The target is an acyl-CoA thioesterase from Betaproteobacteria.

Target sequence: MSTPKLKHIYELMITFGDCDPAGIVFYPNFYRFIDRTFHDWLRVWGSHDALASRVDGLALGLIDSGAQFHHVVRDGDKLRIELYTTDWRNKTFKLEYRAFIEETLCLTAFEVRGLFQLFNGQVKAAEISALKKLIDP

Starting nanobody, numbered sequentially along the chain: EVKLVESGGGLVQPGGSLRLSCAASGSNPFLVLMGWYRQTPGKQRDLVADIFSYGITRYGDSVKGRFTISRDNTKNTVYLQMNSLKPEDTAVYYCYGRSSSGRKYWGQGTQVTVSS

Modelled complex:
């Protein structure tokens, strides 16, 4: 049984341009924010590409994603996004995101990612045990 | 459970330096994030600095360039080197941490006073 492990916290200020005409964050921008959180975490290894290269990969590619929206987020809010890893399988792992304004939970989201390598001219999913040892020791 | 114990506070003249330490202990003392908040009377706690176990640091705007955070993962200890101290830095400094499960821990606080 896999218990989510906190890996990273990313904070950003919400601006007018992130919002729709109703004055709340346009929902696709939350996917941009969780993607920024993921890549900010990967700075530990230099970049996404640098990490992927260490494990003979082209990318830590996205396979599945989803979100639930719990509280509106507006221009001027300081959003804190917590990233957890969980559900390590042979070729995939899951990231869970929890976004807050102070202690108010605003969004929960997930990503399922795999390691994609070039094999005989084709991009294929690879076993991720080496990746796991590196980013979840 | 984790217990955080601060040390190194005290009285110092403007322009002086202090080094704070905070050790985590307990059955599972590893914290993915360790750091410091400070509080003056009548105000909320403000982030001073924190550091992830993998070395990424974050600093409050008022302390950038003057304070340096570091950690020793083998001792489960975080350090705050405070240089060029100003009267405005006078506060109770609280050690803070987050476990891998996301649980929050606070120390009891240590007083830092910067005064002639």
């Amino acid at each position: 049984m896999s218990t989510p492990k906190l890996k990273h916290i990313y904070e950003l200020m919400i601006t007018f341009g992130d919002c729709d005409p109703a004055g709340i964050v346009f929902y696709p921008n939350f996917y941009r924010f969780i993607d920024r959180t993921f890549h900010d975490w990967l700075r530990v290894w230099g970049s996404h590409d640098a990490l992927a290269s260490r494990v003979d990969g082209l990318a830590l590619g996205l396979i599945d994603s989803g979100a639930q929206f719990h509280h509106v987020v507006r221009d001027g809010d300081k959003l804190r996004i917590e990233l957890y890893t969980t559900d390590w399988r042979n070729k995939t792992f899951k990231l869970e995101y929890r976004a807050f304004i102070e202690e108010t939970l605003c969004l929960t989201a997930f990503e399922v990612r795999g390691l994609f390598q070039l094999f005989n001219g084709q991009v294929k999913a690879a076993e991720i045990s080496a990746l796991k040892k590196l980013i979840d020791p | 459970e984790v217990k955080l114990v601060e040390s190194g506070g005290g009285l110092v003249q403007p322009g002086g330096s202090l080094r704070l330490s905070c050790a985590a202990s307990g059955s599972n003392p590893f914290l993915v994030l360790m750091g410091w908040y400070r509080q003056t009377p009548g105000k909320q706690r403000d982030l001073v600095a924190d550091i992830f176990s993998y070395g990424i640091t974050r600093y409050g705007d008022s302390v950038k360039g003057r304070f340096t955070i570091s950690r020793d993962n083998t001792k489960n200890t975080v350090y705050l080197q405070m240089n060029s101290l100003k009267p405005e830095d006078t506060a109770v400094y609280y050690c803070y941490g987050r476990s891998s499960s996301g649980r929050k821990y606070w120390g009891q606080g240590t007083q830092v006073t910067v005064s002639s």

All structures and binding effects here are model predictions, and experiments might show something different.

## Variant 1: K104D

In the binder's CDR3, K104 forms a salt bridge with target E103 and lies near target R80. With aspartate here, the variant is predicted to bind far worse, and the starting design remains the incumbent (the best design so far). No reliable binding geometry emerges. Reversing the charge probably turns attraction to E103 into repulsion.

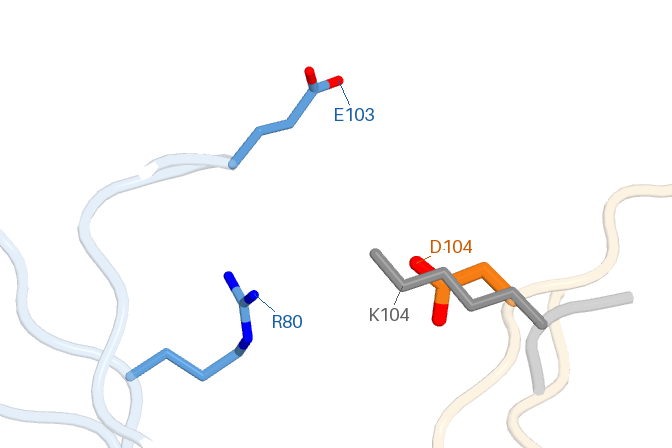
K104D near target R80 and E103, with the old side chain gray, the new one orange and target residues blue. These views use one predicted model apiece and draw its polar contacts as dashes; the text goes by what most predictions agree on, which may be fewer bonds.

## Variant 2: V32F

Binder V32, in CDR1, rests against target L6. Phenylalanine makes predicted binding far worse and is discarded. The model cannot place this variant confidently, perhaps because the ring is too large for the space valine fills.

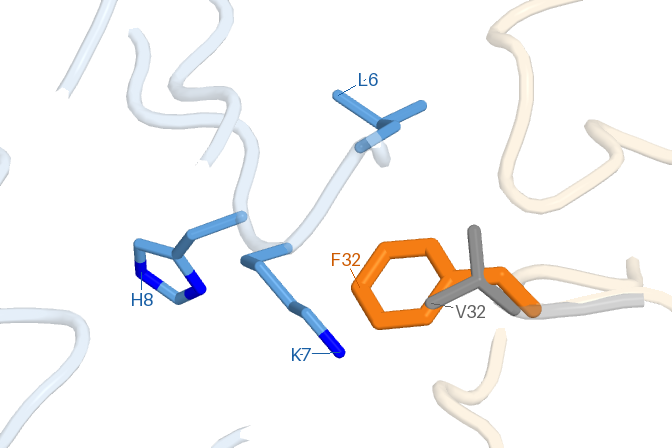
V32F with target L6, K7 and H8.

## Variant 3: Y54F and R98H

In CDR2, binder Y54 hydrogen-bonds to target H8 and the K7 backbone, and contacts V44. Binder R98, in CDR3, contacts target L6 and pairs with E82 near R80. The double variant is predicted to bind far worse and is dropped. Its placement is uncertain, and losing either the tyrosine hydroxyl or the arginine's reach could be responsible.

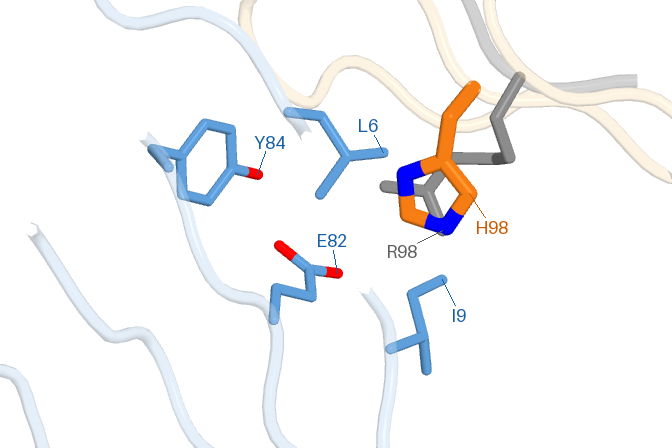
R98H with target L6, I9, E82 and Y84.

## Variant 4: S100E

Binder S100, in CDR3, makes a backbone-to-backbone hydrogen bond with target L6. The glutamate variant is predicted to bind better and becomes the incumbent. That bond is unchanged, so the contacts do not explain the gain. A negative charge may suit the flanking target lysines, K5 and K7.

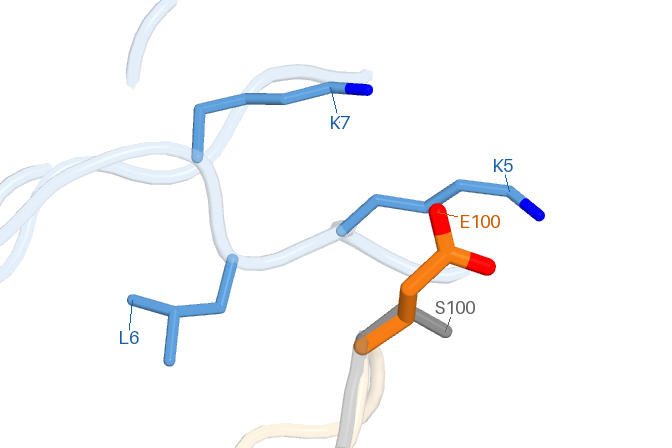
S100E with target K5, L6 and K7.

## Variant 5: Y54D and I56R

Binder Y54 hydrogen-bonds to target K7 and H8, and both it and I56 contact target V44. Replaced together, they yield a design predicted to bind better, the new incumbent.

D54 makes no stable contact, but R56 takes over the bonds to H8 and the K7 backbone while lying against V44. Binder F52 gains contact with target K7, and binder R98 bonds to target Y84. Arginine seems to assume tyrosine's role from another position, though neither substitution can be credited alone.

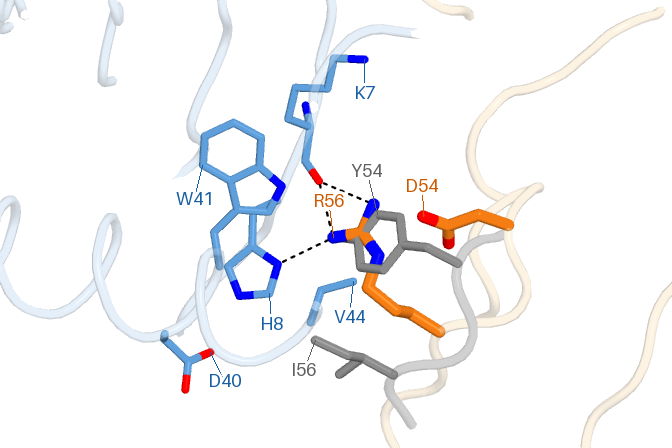
I56R and Y54D with target K7, H8, D40, W41 and V44.

## Variant 6: F52R

Binder F52, in CDR2, lies against target K7 and H8. Arginine is predicted to bind far worse here, so the incumbent stands. No dependable complex is found, plausibly because a flexible, charged side chain cannot reproduce the ring's flat packing surface.

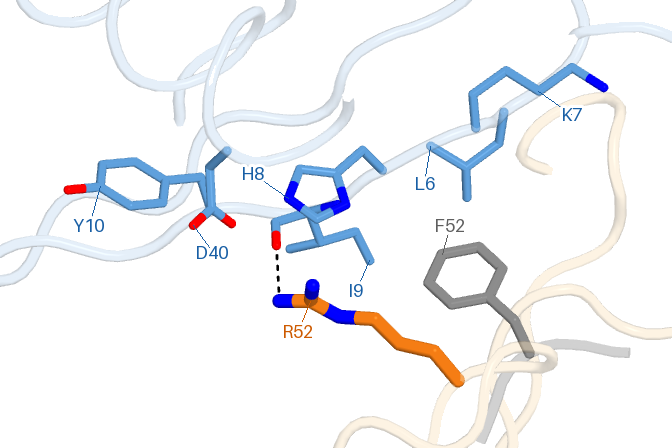
F52R with target residues L6 through Y10 and D40.

## Variant 7: L33D and S101K

Binder L33, in CDR1, grazes target I9, while S101, in CDR3, lightly contacts target T3, P4, Y84 and R98. Predicted binding is far worse, and both substitutions are discarded. The docking is unresolved. Aspartate might disturb local packing, or lysine might be repelled by target R98.

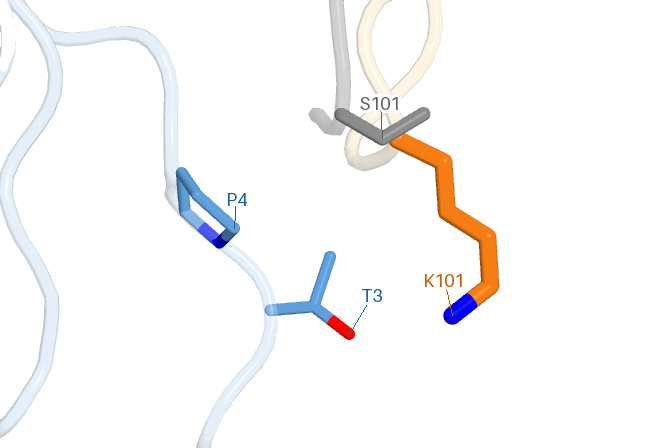
S101K laid onto the earlier design's pose, with target T3 and P4.

## Variant 8: G102S

Binder G102, in CDR3, only brushes target Y84. With serine, the variant is predicted to bind about as well, and the incumbent is kept. S102 contacts and hydrogen-bonds to Y84, and binder F52 reaches target L6. A small side chain apparently fits, but added contacts need not bring a net gain.

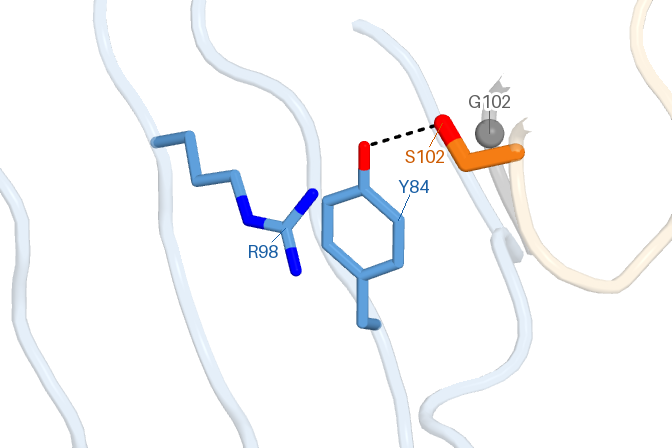
G102S with target Y84 and R98.

## Variant 9: R56S and R98Y

Binder R56 engages target K7, H8 and V44, while binder R98 engages target L6, E82 and Y84. This variant is predicted to bind far worse and is set aside. It has no convincing placement, possibly because two sets of polar contacts are disrupted at once.

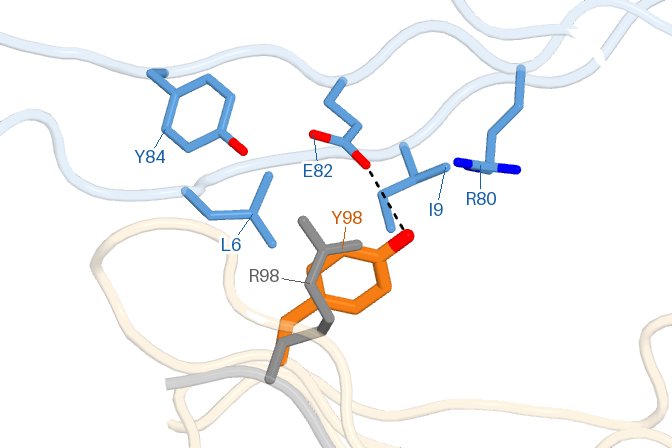
R98Y with target L6, I9, R80, E82 and Y84.

## Variant 10: R56S

Now only binder R56 changes, the partner of target K7, H8 and V44. The variant is predicted to bind worse and is not kept.

Serine hardly reaches H8 and V44, and seems too short to make arginine's hydrogen bonds. Binder D54 and F52 pick up target V44 and L6, respectively, but bonds from binder Q44 to target E102 and binder R98 to target Y84 disappear. The milder loss suggests that R98Y added damage in variant 9.

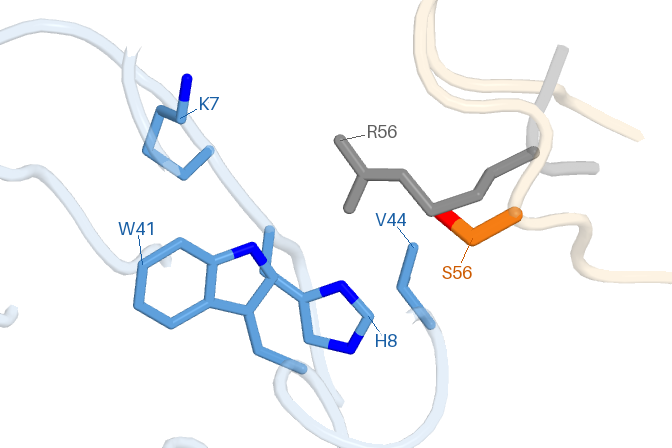
R56S with target K7, H8, W41 and V44.

## Variant 11: F52E

Glutamate replaces the binder ring that meets target K7 and H8. The prediction is far worse binding, and F52 stays. The model settles on no clear orientation. Since both charges fare badly here, the lost ring probably matters more than the sign of the charge.

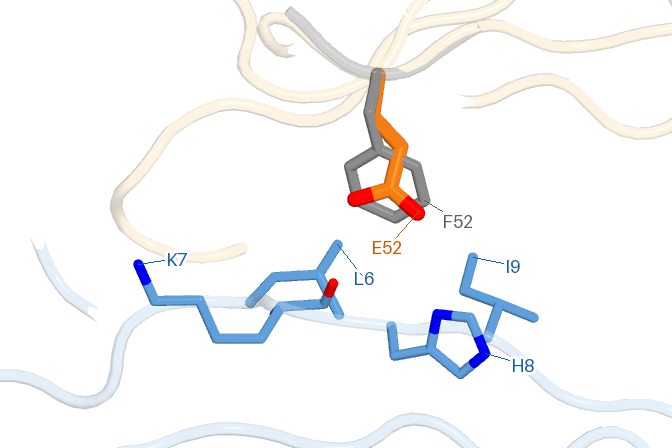
F52E laid onto the earlier design's pose, with target L6, K7, H8 and I9.

## Variant 12: R56L

Leucine replaces binder R56, which bonds to target K7 and H8 and contacts V44. The variant is predicted to bind far worse, leaving the incumbent unchanged.

L56 still contacts H8 and V44 but lacks the hydrogen bonds, and binder Q44 and R98 lose the same bonds as in variant 10. New contacts from binder D54 to target V44 and binder R58 to the target I9 backbone do not compensate. Packing alone seems insufficient, although the contacts do not explain why leucine fares worse than serine.

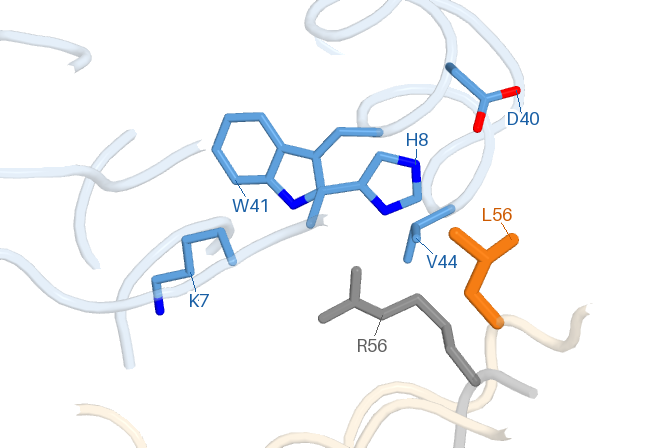
R56L with target K7, H8, D40, W41 and V44.

## Variant 13: R98Q

Binder R98 contacts target L6, forms a salt bridge with E82 and hydrogen-bonds to Y84. Glutamine gives a variant predicted to bind better, which takes over as incumbent.

Q98 keeps the L6 contact and hydrogen-bonds to both target R80 and E82. Binder K104 switches its salt bridge from target E103 to E82, and binder S101 gains a backbone hydrogen bond with target R98, although binder R58 now approaches the like-charged R80. A neutral amide, able to donate and accept hydrogen bonds, may suit this patch of mixed charge better than arginine does.

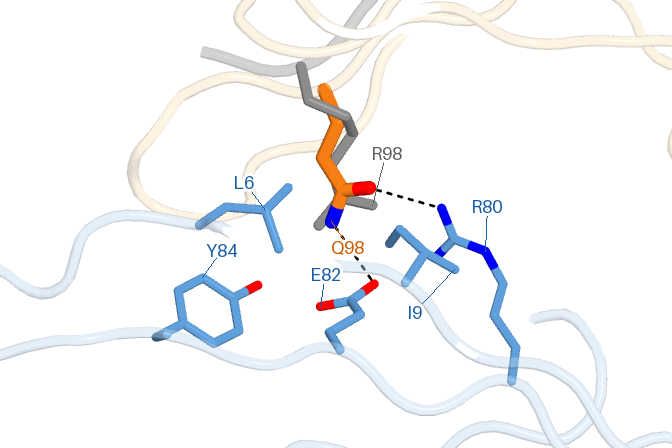
R98Q with target L6, I9, R80, E82 and Y84.

## Variant 14: G102K

Binder G102 makes only glancing contact with target Y84 and R98. Lysine is predicted to make binding far worse and is rejected.

Yet K102 contacts target P4, Y84 and R98 and forms a salt bridge with E96. Binder L33 gains target L6 and binder Q98 bonds to Y84, while binder S101 loses its bond to target R98. Because serine was tolerated, bulk or positive charge beside that arginine may be the problem.

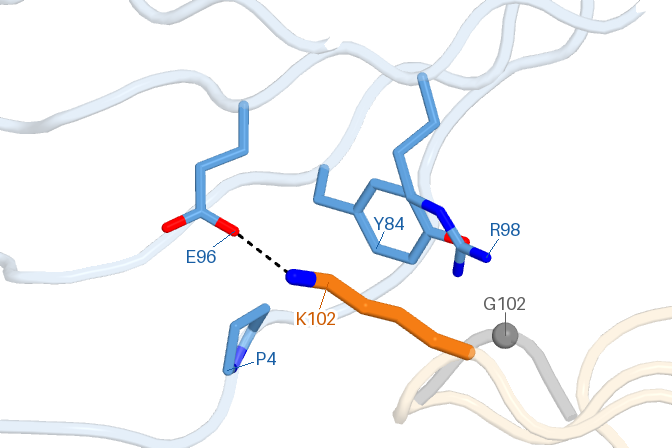
G102K with target P4, Y84, E96 and R98.

## Variant 15: F52E and E100T

Binder F52 now spans target K7, H8 and I9, and binder E100 contacts target K5 while bonding to the L6 backbone. The pair is predicted to bind far worse and is dropped, with no trustworthy complex to inspect. F52E alone was already very costly, so little can be learned about threonine.

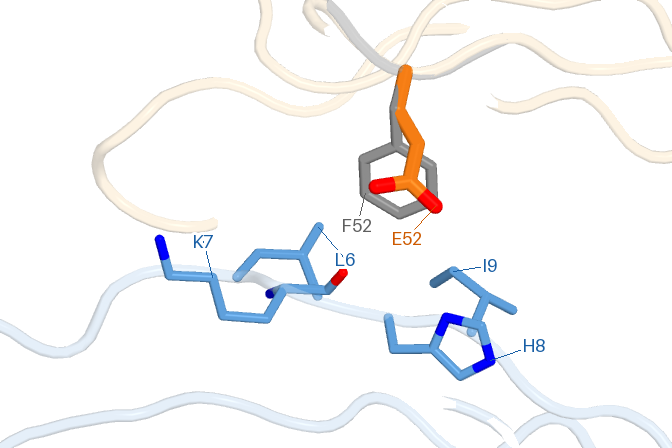
F52E laid onto the earlier design's pose, with target L6, K7, H8 and I9.

## Variant 16: Y96K

Binder Y96, at the base of CDR3, skims target R80. Lysine leaves predicted binding about the same, so the incumbent holds. Binder K96 and K104 both form salt bridges with target E103, and binder R58 moves away from R80. However, K96 itself sits near R80, and binder Q98 loses its bond there. Gains and losses may cancel.

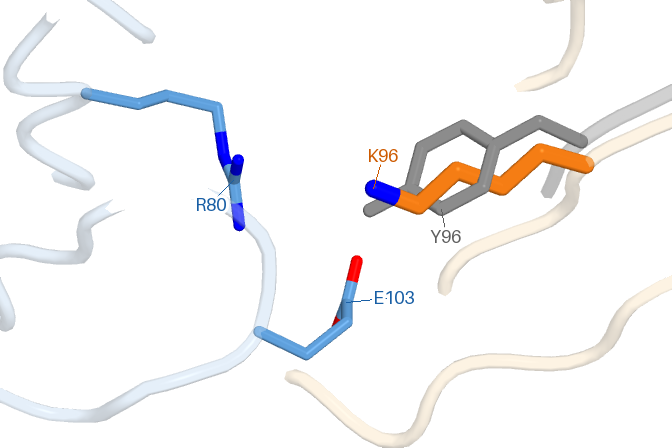
Y96K with target R80 and E103.

## Variant 17: F52A and Q98N

Binder F52 covers target K7 through I9, and binder Q98 reaches target L6, R80 and E82. With both shortened, the variant is predicted to bind far worse and is discarded. Its position on the target is uncertain. Alanine removes the ring and asparagine may fall short of its partners, but their effects cannot be separated.

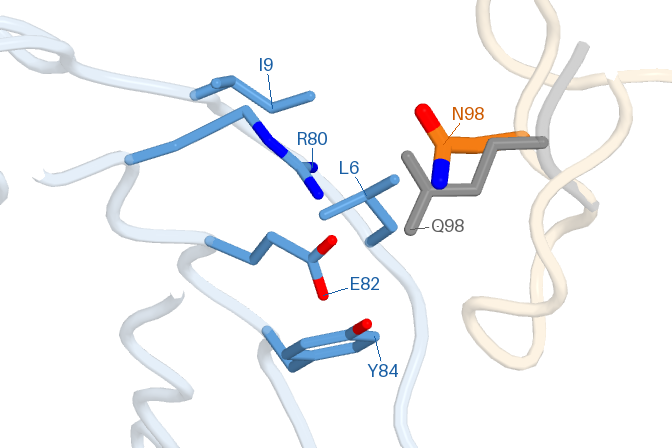
Q98N with target L6, I9, R80, E82 and Y84.

## Variant 18: F52L and S99N

Binder F52 lies along target K7 through I9, whereas S99, in CDR3, just grazes target L6. Far worse binding is predicted, and the incumbent is retained.

L52 keeps only a faint contact with K7, N99 still grazes L6, and binder R58 gains contact with target E11. The lost ring is the likelier cause, consistent with the other substitutions at 52, though N99 may contribute.

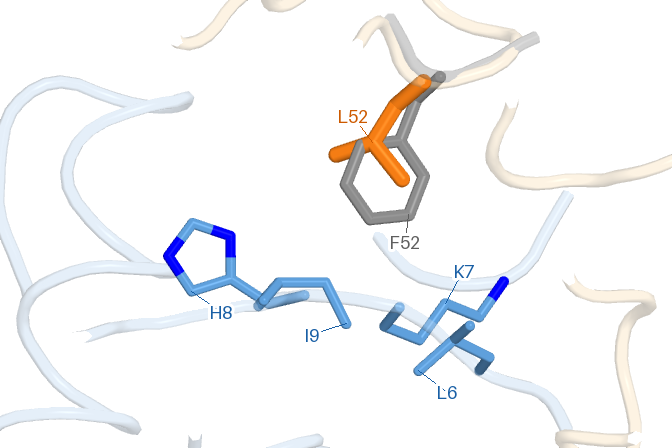
F52L with target L6, K7, H8 and I9.

## The resulting design

The best design is variant 13, carrying Y54D, I56R, R98Q and S100E. It is predicted to bind far better than the starting nanobody, with a confidently modelled interface.

Final sequence: EVKLVESGGGLVQPGGSLRLSCAASGSNPFLVLMGWYRQTPGKQRDLVADIFSDGRTRYGDSVKGRFTISRDNTKNTVYLQMNSLKPEDTAVYYCYGQSESGRKYWGQGTQVTVSS

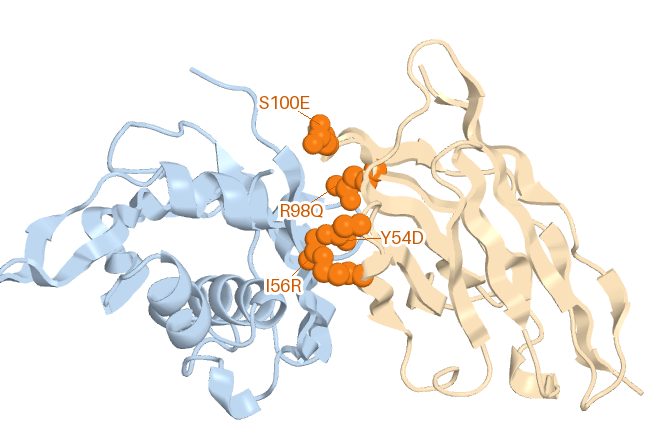
The final complex, with the target pale blue, the binder pale orange and the changed side chains as orange spheres.

## What the target favors

The predictions favor a binder that grips the target strand from K5 to I9. Binder position 52 suits an aromatic ring, and position 32 suits compact valine against target L6. Target H8 and the K7 backbone call for a long hydrogen-bonding side chain, supplied by binder R56 alongside D54. Binder position 100 holds the target L6 backbone and does better with glutamate than with serine.

At the mixed charges of target R80, E82 and E103, the predictions favor neutral, polar glutamine at binder position 98 and lysine at 104. They disfavor charge at binder position 52, a large ring at 32, serine or leucine at 56, lysine at 102 and aspartate at 104. Extra contacts, even salt bridges, do not by themselves improve predicted binding.